# Fitting a minibinder to a dienelactone hydrolase domain

An exposed protein strand poses a double problem: its backbone needs hydrogen-bond partners, while the greasy side chains around it need shelter from water. A 69-residue minibinder faces that problem here, on a dienelactone hydrolase domain-containing protein from Eurotiomycetidae.

Target: MPDFFDGAPADISWYPPQTDEQKQKLGEFFQTKAPPPNTLPRIPRVLEEANKLAPGGSGFKSWGIMGYCWGGKIASLASGKDTPFKAAVQCHPAMVDPKDAESVTIPMAMLASMDEDADTVLKYKENLKVPNHVETWSTQIHGWMAARGDLSNPEVKKEYENGYKTALAFFHEHM

Starting binder: DRLFAQFSADDDGVVLFPVTDDGRFAFAYRGPDGTLRVERADADEFSDTIAAIRRRFAEEEERLRSLDN

Modelled complex:
């Protein structure tokens, strides 16, 4: 498990943040433990490593990125000028900032849960200058496409599968 | 690498989707041991592929924890 807080994992009960204090603590976590300026430069190196794993060793034809929660913020910021990606999808993203959408240069999807602030999600969509698909699953919580997706509940399982079908269709359309 | 430790209990981060020469998607991710892995996806089984990766990740993670005990 990654250590986010001096040897302890992030407290998942803070997400989604319900109070101003929880919002501040989550923001402080990203500024101190996983700041985007330290993370984004690693992407070209990872792609170089992964391309060596392609059949025949000659690399992959193209790349998409899909980010969950904090990874949605990374996917958003990684999709600007000189991006190596052809399309991007954000799943129940954390730390959504509508200003980030102004710099996006590739097709972008956002699959929001009931827990992402609706006005913020709408403003993000409005700022996109690229082909996009922004949709809110109003019956699903943050994390429904990941660990919090209770697949023993038939309705959650259905919407989990719908989320991934939507993401795959988006990648097929734009890659 | 914290960027790609995404199939842990917090389940955040990124998955990278390389496209092979035949137009099919794969999934690039790091395992609990830190190794970079690429797995091909069946175009009709995107959610099934992710679920299988997540299950194997959890089993491997538990095995690594038991070795620490």
């Amino acid at each position: 498990m990654p250590d986010f807080f001096d040897g302890a994992p992030a407290d998942i009960s803070w997400y989604p943040p319900q109070t101003d204090e929880q919002k501040q603590k989550l923001g402080e976590f990203f500024q101190t433990k996983a700041p985007p300026p330290n993370t984004l430069p690693r992407i070209p190196r990872v792609l170089e490593e992964a391309n060596k794993l392609a059949p025949g060793g000659s690399g992959f034809k193209s790349w998409g990125i899909m980010g969950y929660c904090w990874g949605g913020k990374i996917a958003s910021l990684a999709s600007g000028k000189d991006t190596p990606f052809k399309a991007a999808v954000q799943c129940h993203p954390a730390m959504v900032d509508p200003k980030d959408a102004e710099s996006v240069t590739i097709p972008m999807a956002m699959l929001a849960s009931m827990d992402e602030d609706a006005d913020t999600v709408l403003k993000y969509k409005e700022n996109l200058k690229v082909p996009n698909h922004v949709e809110t699953w109003s019956t699903q919580i943050h994390g429904w496409m990941a660990a919090r997706g209770d697949l023993s509940n038939p309705e959650v399982k259905k919407e989990y599968e719908n989320g991934y079908k939507t993401a795959l269709a988006f990648f097929h359309e734009h890659m | 690498d914290r960027l790609f430790a995404q199939f842990s209990a917090d389940d955040d981060g990124v998955v990278l989707f390389p496209v092979t020469d035949d137009g099919r998607f794969a999934f690039a991710y790091r395992g609990p041991d830190g190794t970079l892995r690429v797995e091909r996806a069946d175009a009709d089984e995107f959610s099934d592929t992710i679920a299988a990766i997540r299950r194997r990740f959890a089993e491997e993670e538990e095995r690594l924890r038991s070795l620490d005990n």

The binder's first strand pairs with the target's strand around Gly64 and Met66, while its loops, other strands and helix meet the surrounding surface. All structures and effects come from comparing predicted interfaces, and none is measured. Each design adds swaps to the best so far, called the reference, which is initially the starting binder.

## V14M+L16D

Can the first strand take a methionine and an aspartate? The calculation disfavors the pair and finds no reliable pose. In the reference, binder Val14 rests against target Ile65 and Ile74, and binder Leu16 against target Val46, Trp63, Ile65 and Phe85. Burying a charge in that oily pocket is a likely cost.

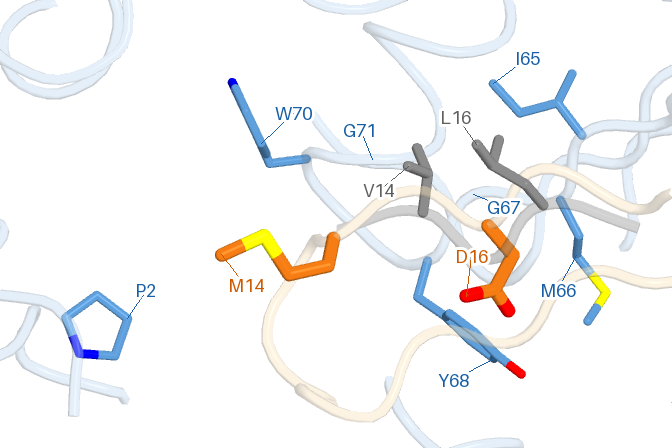
V14M+L16D overlaid on the reference pose near target Ile65 and Met66, with old side chains gray, new ones orange and target residues blue. Each close-up shows one of several predicted models, with close polar atoms joined by dashes; some don't hold up in repeat predictions, and the text doesn't count them.

## D11Y+R30I+E61Y

What happens when three charged residues become neutral? The calculation is indifferent, so the reference stays. The pose shifts, and binder position 11 trades target Ala146 and Ala147 for Ala10 and Phe29. Binder position 30 exchanges a salt bridge with target Glu49 for packing on Val46, while position 61 remains off the interface. Gains and losses may cancel.

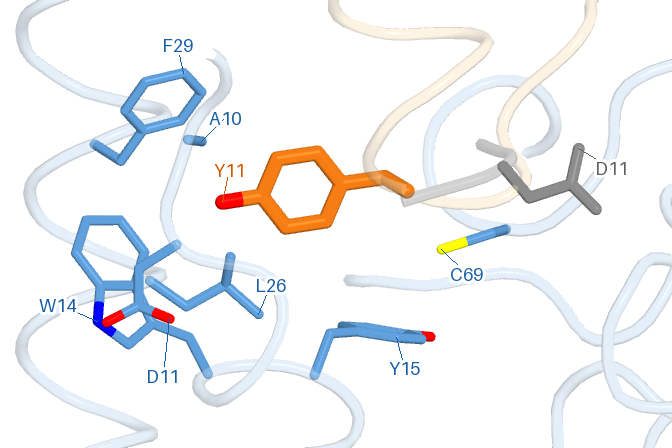
D11Y near target Ala10 and Phe29, with the old binder overlaid on the new pose.

## L3F+V14E+V15K

Do opposite charges suit the first strand, alongside a larger residue at 3? This design is disfavored, and its placement is uncertain. Binder Leu3 originally touches target Thr39, Val14 occupies a nonpolar patch, and Val15 leans on target Tyr68. The charges would probably be costly to strip of water here.

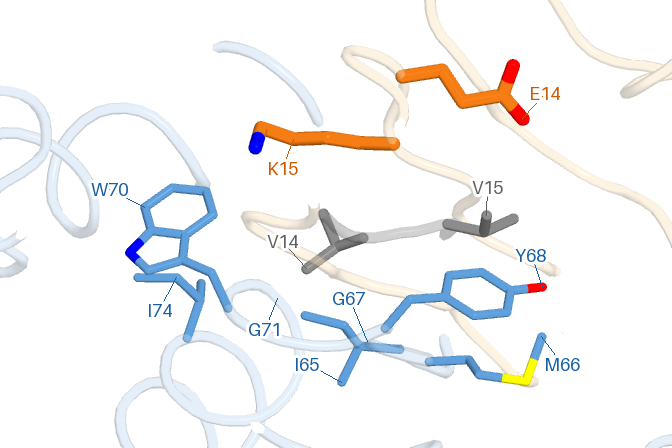
V14E and V15K overlaid on the reference pose near target Ile65, Tyr68 and Ile74.

## F4L+L36A

Can two nonpolar side chains shrink? The calculation disfavors the trimming and gives no dependable complex. Binder Phe4, in the opening loop, and Leu36, on the third strand, both cover target Val46, with Leu36 also reaching Glu49 and Ala50. Smaller replacements may leave that helix underpacked.

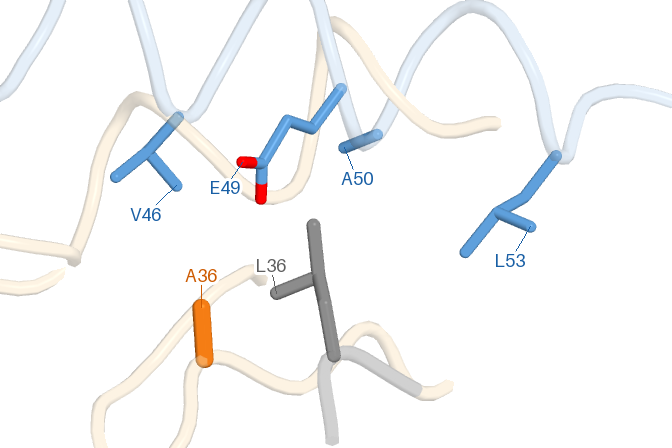
L36A overlaid on the reference pose beside target Val46, Glu49 and Ala50.

## R2P+P32A+S47A

What comes of rearranging loop prolines and putting alanine in the helix? The predicted result is essentially level, and the swaps are dropped. Binder position 2 only grazes the target before and after, and position 32 makes no lasting contact. Binder Ala47 meets target Tyr164 as serine does, suggesting the hydroxyl is dispensable.

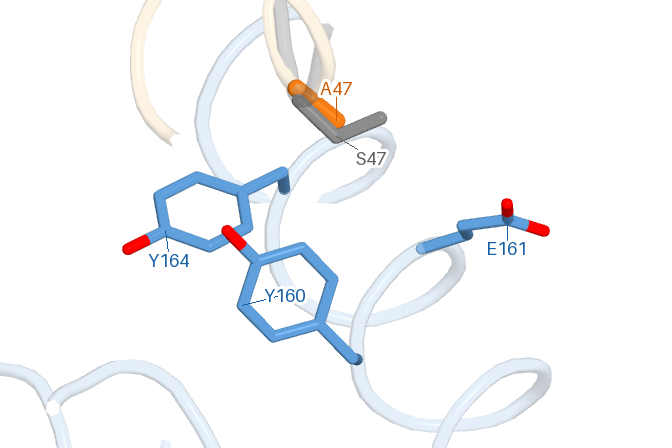
S47A beside target Tyr160, Glu161 and Tyr164.

## D1Y+D10L+D11Y

Can bulky neutral residues replace three loop aspartates? They are strongly disfavored, with no trustworthy pose. The swaps remove binder Asp1's salt bridge to target Arg42 and Asp11's hydrogen bond to the backbone of target Ala147; Asp10 has no steady partner. Since D11Y is tolerated in other company, suspicion falls on the other swaps or the combination.

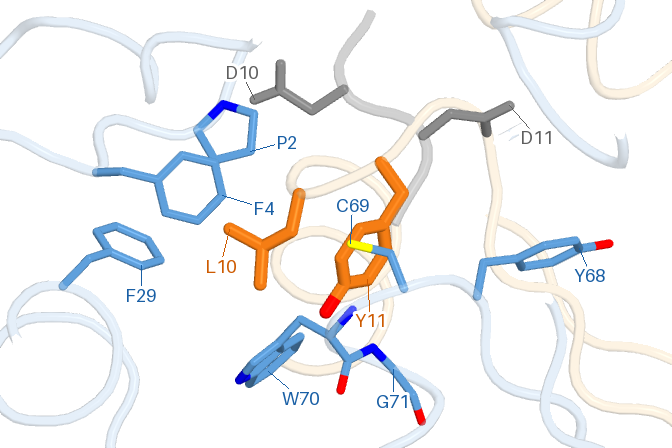
D10L and D11Y overlaid on the reference pose near target Phe29 and Trp70.

## R37F+V38W+R54M

How do aromatics on the third strand fare with a methionine in the helix? The calculation disfavors them heavily and cannot settle the binder's position. Binder Val38 fits against target Leu53 and Phe60, where tryptophan may be too large. Binder Arg37 only brushes target Leu53 and Arg54 touches Ala146, but their replacements could also matter.

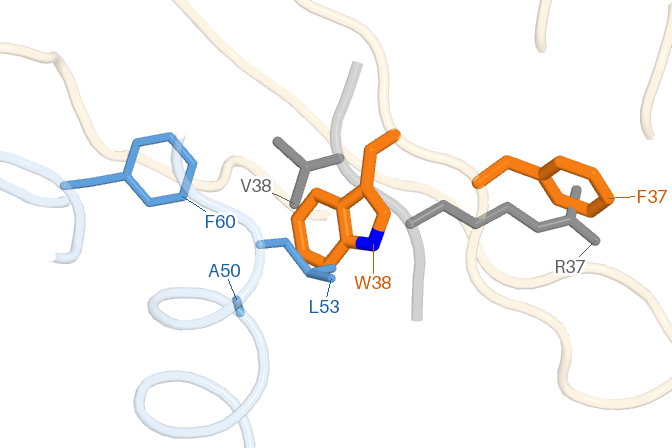
R37F and V38W overlaid on the reference pose near target Leu53 and Phe60.

## L3N+R37N

Will asparagine serve at positions 3 and 37? The pair is disfavored, leaving the docking unresolved. Binder Leu3 offers target Thr39 a nonpolar surface that an amide would imitate poorly. Binder Arg37 has little contact to lose, though asparagine may suit its strand less well.

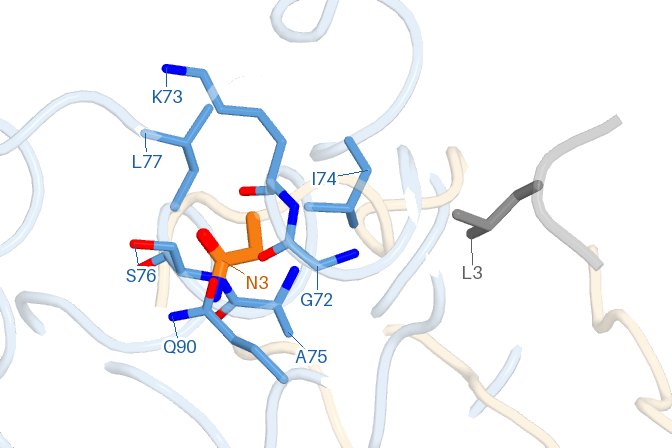
L3N overlaid on the reference pose, with target Lys73, Ile74 and Leu77 drawn.

## D11V+E61Q+R65P

What about valine in a loop, with glutamine and proline late in the helix? The calculation disfavors the set, and no convincing pose emerges. Valine cannot reproduce binder Asp11's side-chain hydrogen bonding near target Ala147, but the tolerated D11Y design also gives up that bond. Binder positions 61 and 65 lack steady contacts, so proline disturbing the helix is another possibility.

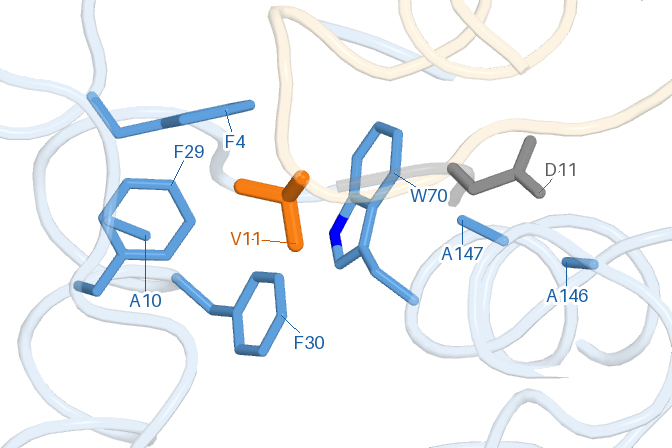
D11V overlaid on the reference pose near target Ala146 and Ala147.

## F17L+F25N+F46Y

Are three phenylalanines replaceable at once? This design is strongly disfavored and has no well-defined placement. Binder Phe17 covers target Met66 and Phe171, Phe25 covers Leu168, Phe171, His172 and Met175, and Phe46 covers Tyr164 and Leu168. Making this cluster smaller and more polar plausibly spoils it, though no single swap can be blamed.

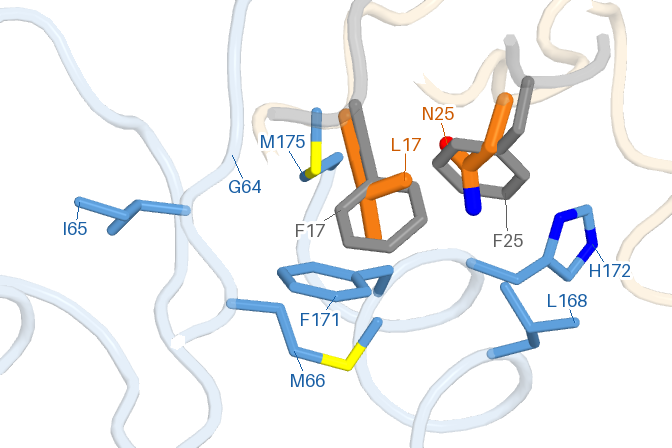
F17L and F25N near target Met66, Leu168 and Phe171.

## G13A+V15W

Is there room for more bulk where the first strand begins? The added bulk is disfavored by the calculation, which cannot place the binder with confidence. Binder Gly13 and Val15 make backbone hydrogen bonds with target Tyr68 and Met66, respectively. Larger side chains may crowd this close pairing.

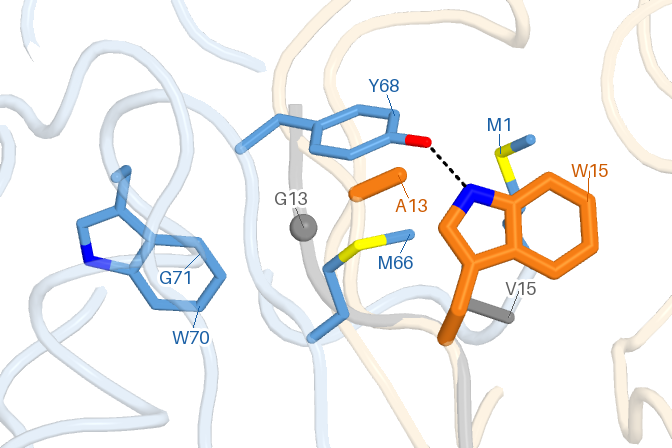
G13A+V15W near target Met66, Tyr68 and Trp70.

## R2P+L16F+F17V

What if the first strand's ring moves from 17 to 16, with proline at 2? The calculation strongly favors this design, which becomes the reference. Binder Phe16 keeps leucine's partners and adds target Ile43 and Leu47, apparently filling the pocket better. Binder Val17 preserves the backbone bond to target Gly64 and packing on Phe171, while Pro2 now meets target Lys33 and Ala34. The fuller pocket is an attractive explanation, but the swaps share the credit.

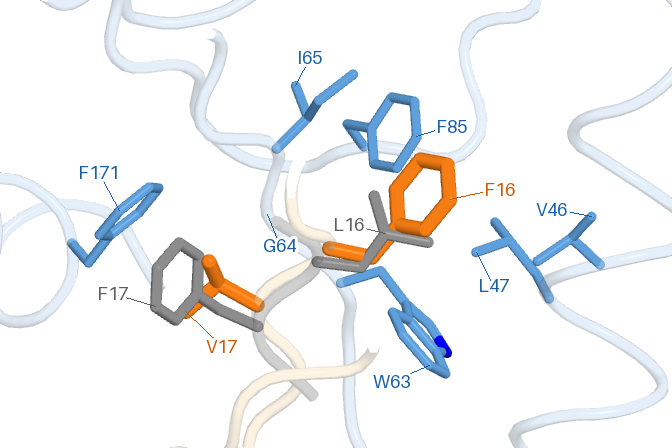
L16F and F17V near target Val46, Leu47, Trp63, Phe85 and Phe171.

## F7Y+A28S+A51E

Can the new reference accept three more polar side chains? They are disfavored by a wide margin. The pose moves, binder position 28 loses its packing on target Trp63, and position 51 loses a faint touch on Tyr160. Binder Tyr7 merely skims target Thr39, while Asp12's hydrogen bond to target Trp70 disappears. Serine may be a poor match for the Trp63 ring.

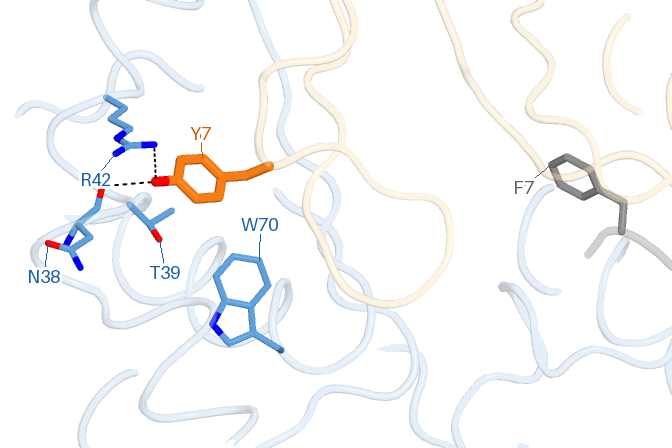
F7Y near target Thr39 and Arg42, with the old binder overlaid on the new pose.

## P2Y+D11Y+S47Y

How do three tyrosines fare? The calculation sharply disfavors them. Binder Tyr2 adds contacts with target Phe29 and Trp70, and Tyr47 adds Lys165. However, binder position 11 leaves target Ala147, and Asp12 loses its packing and hydrogen bond with target Trp70. The new rings may disrupt a better loop arrangement.

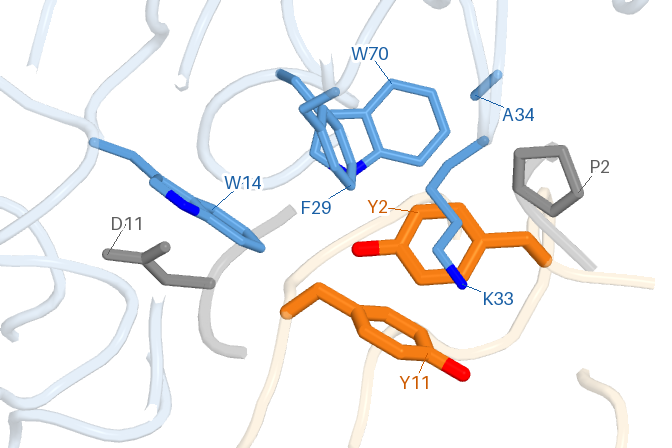
P2Y and D11Y near target Phe29, Lys33 and Trp70, with the old binder overlaid on the new pose.

## V19R+A51R

Does arginine suit the first strand's end and the helix? The pair is favored and is carried forward as the reference. Binder Arg19 retains the backbone bonds to target Lys61 and Ser62, adding hydrogen bonds to His172 and the backbone of Met175. Binder Arg51 reaches target Leu151 and Tyr160, despite lying near the like-charged Lys157. Long reach may help at either position.

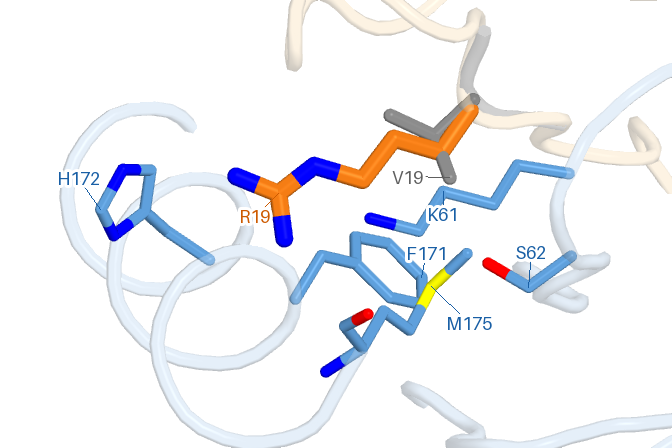
V19R near target Lys61, Ser62, His172 and Met175.

## Q6V+F25Y

What do a valine at 6 and an extra hydroxyl at 25 bring? The calculation disfavors the combination. Binder Tyr25 keeps phenylalanine's packing and adds hydrogen bonds to target His172, while position 6 remains without a steady partner. Binder Ala5 loses target Tyr68, and Arg54 moves from target Ala147 to Ala146. These contacts do not clearly explain the decline.

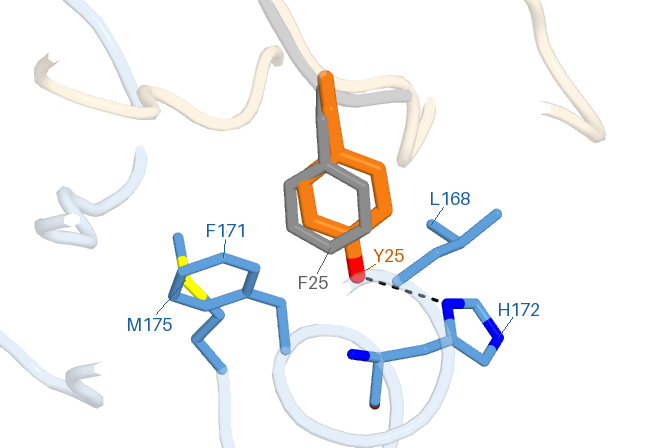
F25Y among target Leu168, Phe171, His172 and Met175.

## What this target wants

The best design overall carries R2P+L16F+F17V+V19R+A51R. It is strongly favored over the start, with a confidently predicted interface.

Final binder: DPLFAQFSADDDGVVFVPRTDDGRFAFAYRGPDGTLRVERADADEFSDTIRAIRRRFAEEEERLRSLDN

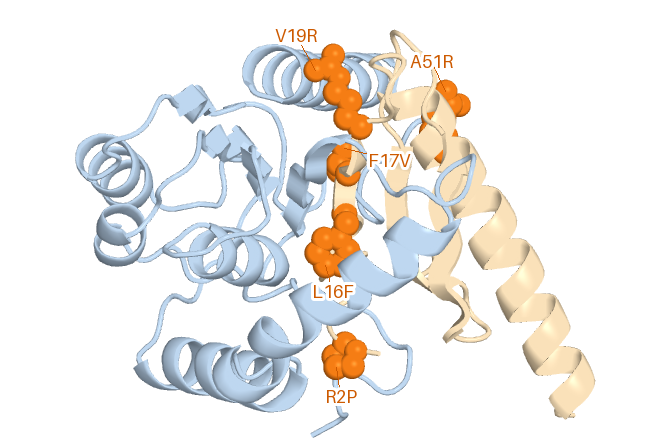
The final complex, with the target pale blue, the binder pale orange and changed side chains as orange spheres.

The predictions favor a binder strand, from Gly13 to Arg19, that pairs with the target backbone. Along it, they favor compact residues at 13 to 15 and phenylalanine at 16, filling the pocket around target Trp63 and Phe85, with valine sufficient at 17. Arginines at binder positions 19 and 51 are favored together.

Around that strand, the preferred models keep binder Phe25 and Phe46 against target Leu168 and Phe171, with nonpolar Leu3, Phe4, Ala28, Leu36 and Val38 on the other flank. Binder Asp1 pairs with target Arg42, and Asp12 with Lys33 and Trp70.

The calculations argue against charges at binder positions 14 to 16, extra bulk at 13, 15 or 38, and added polarity at 25, 28 or 46. Because every swap comes with others, these preferences remain inferences about combinations.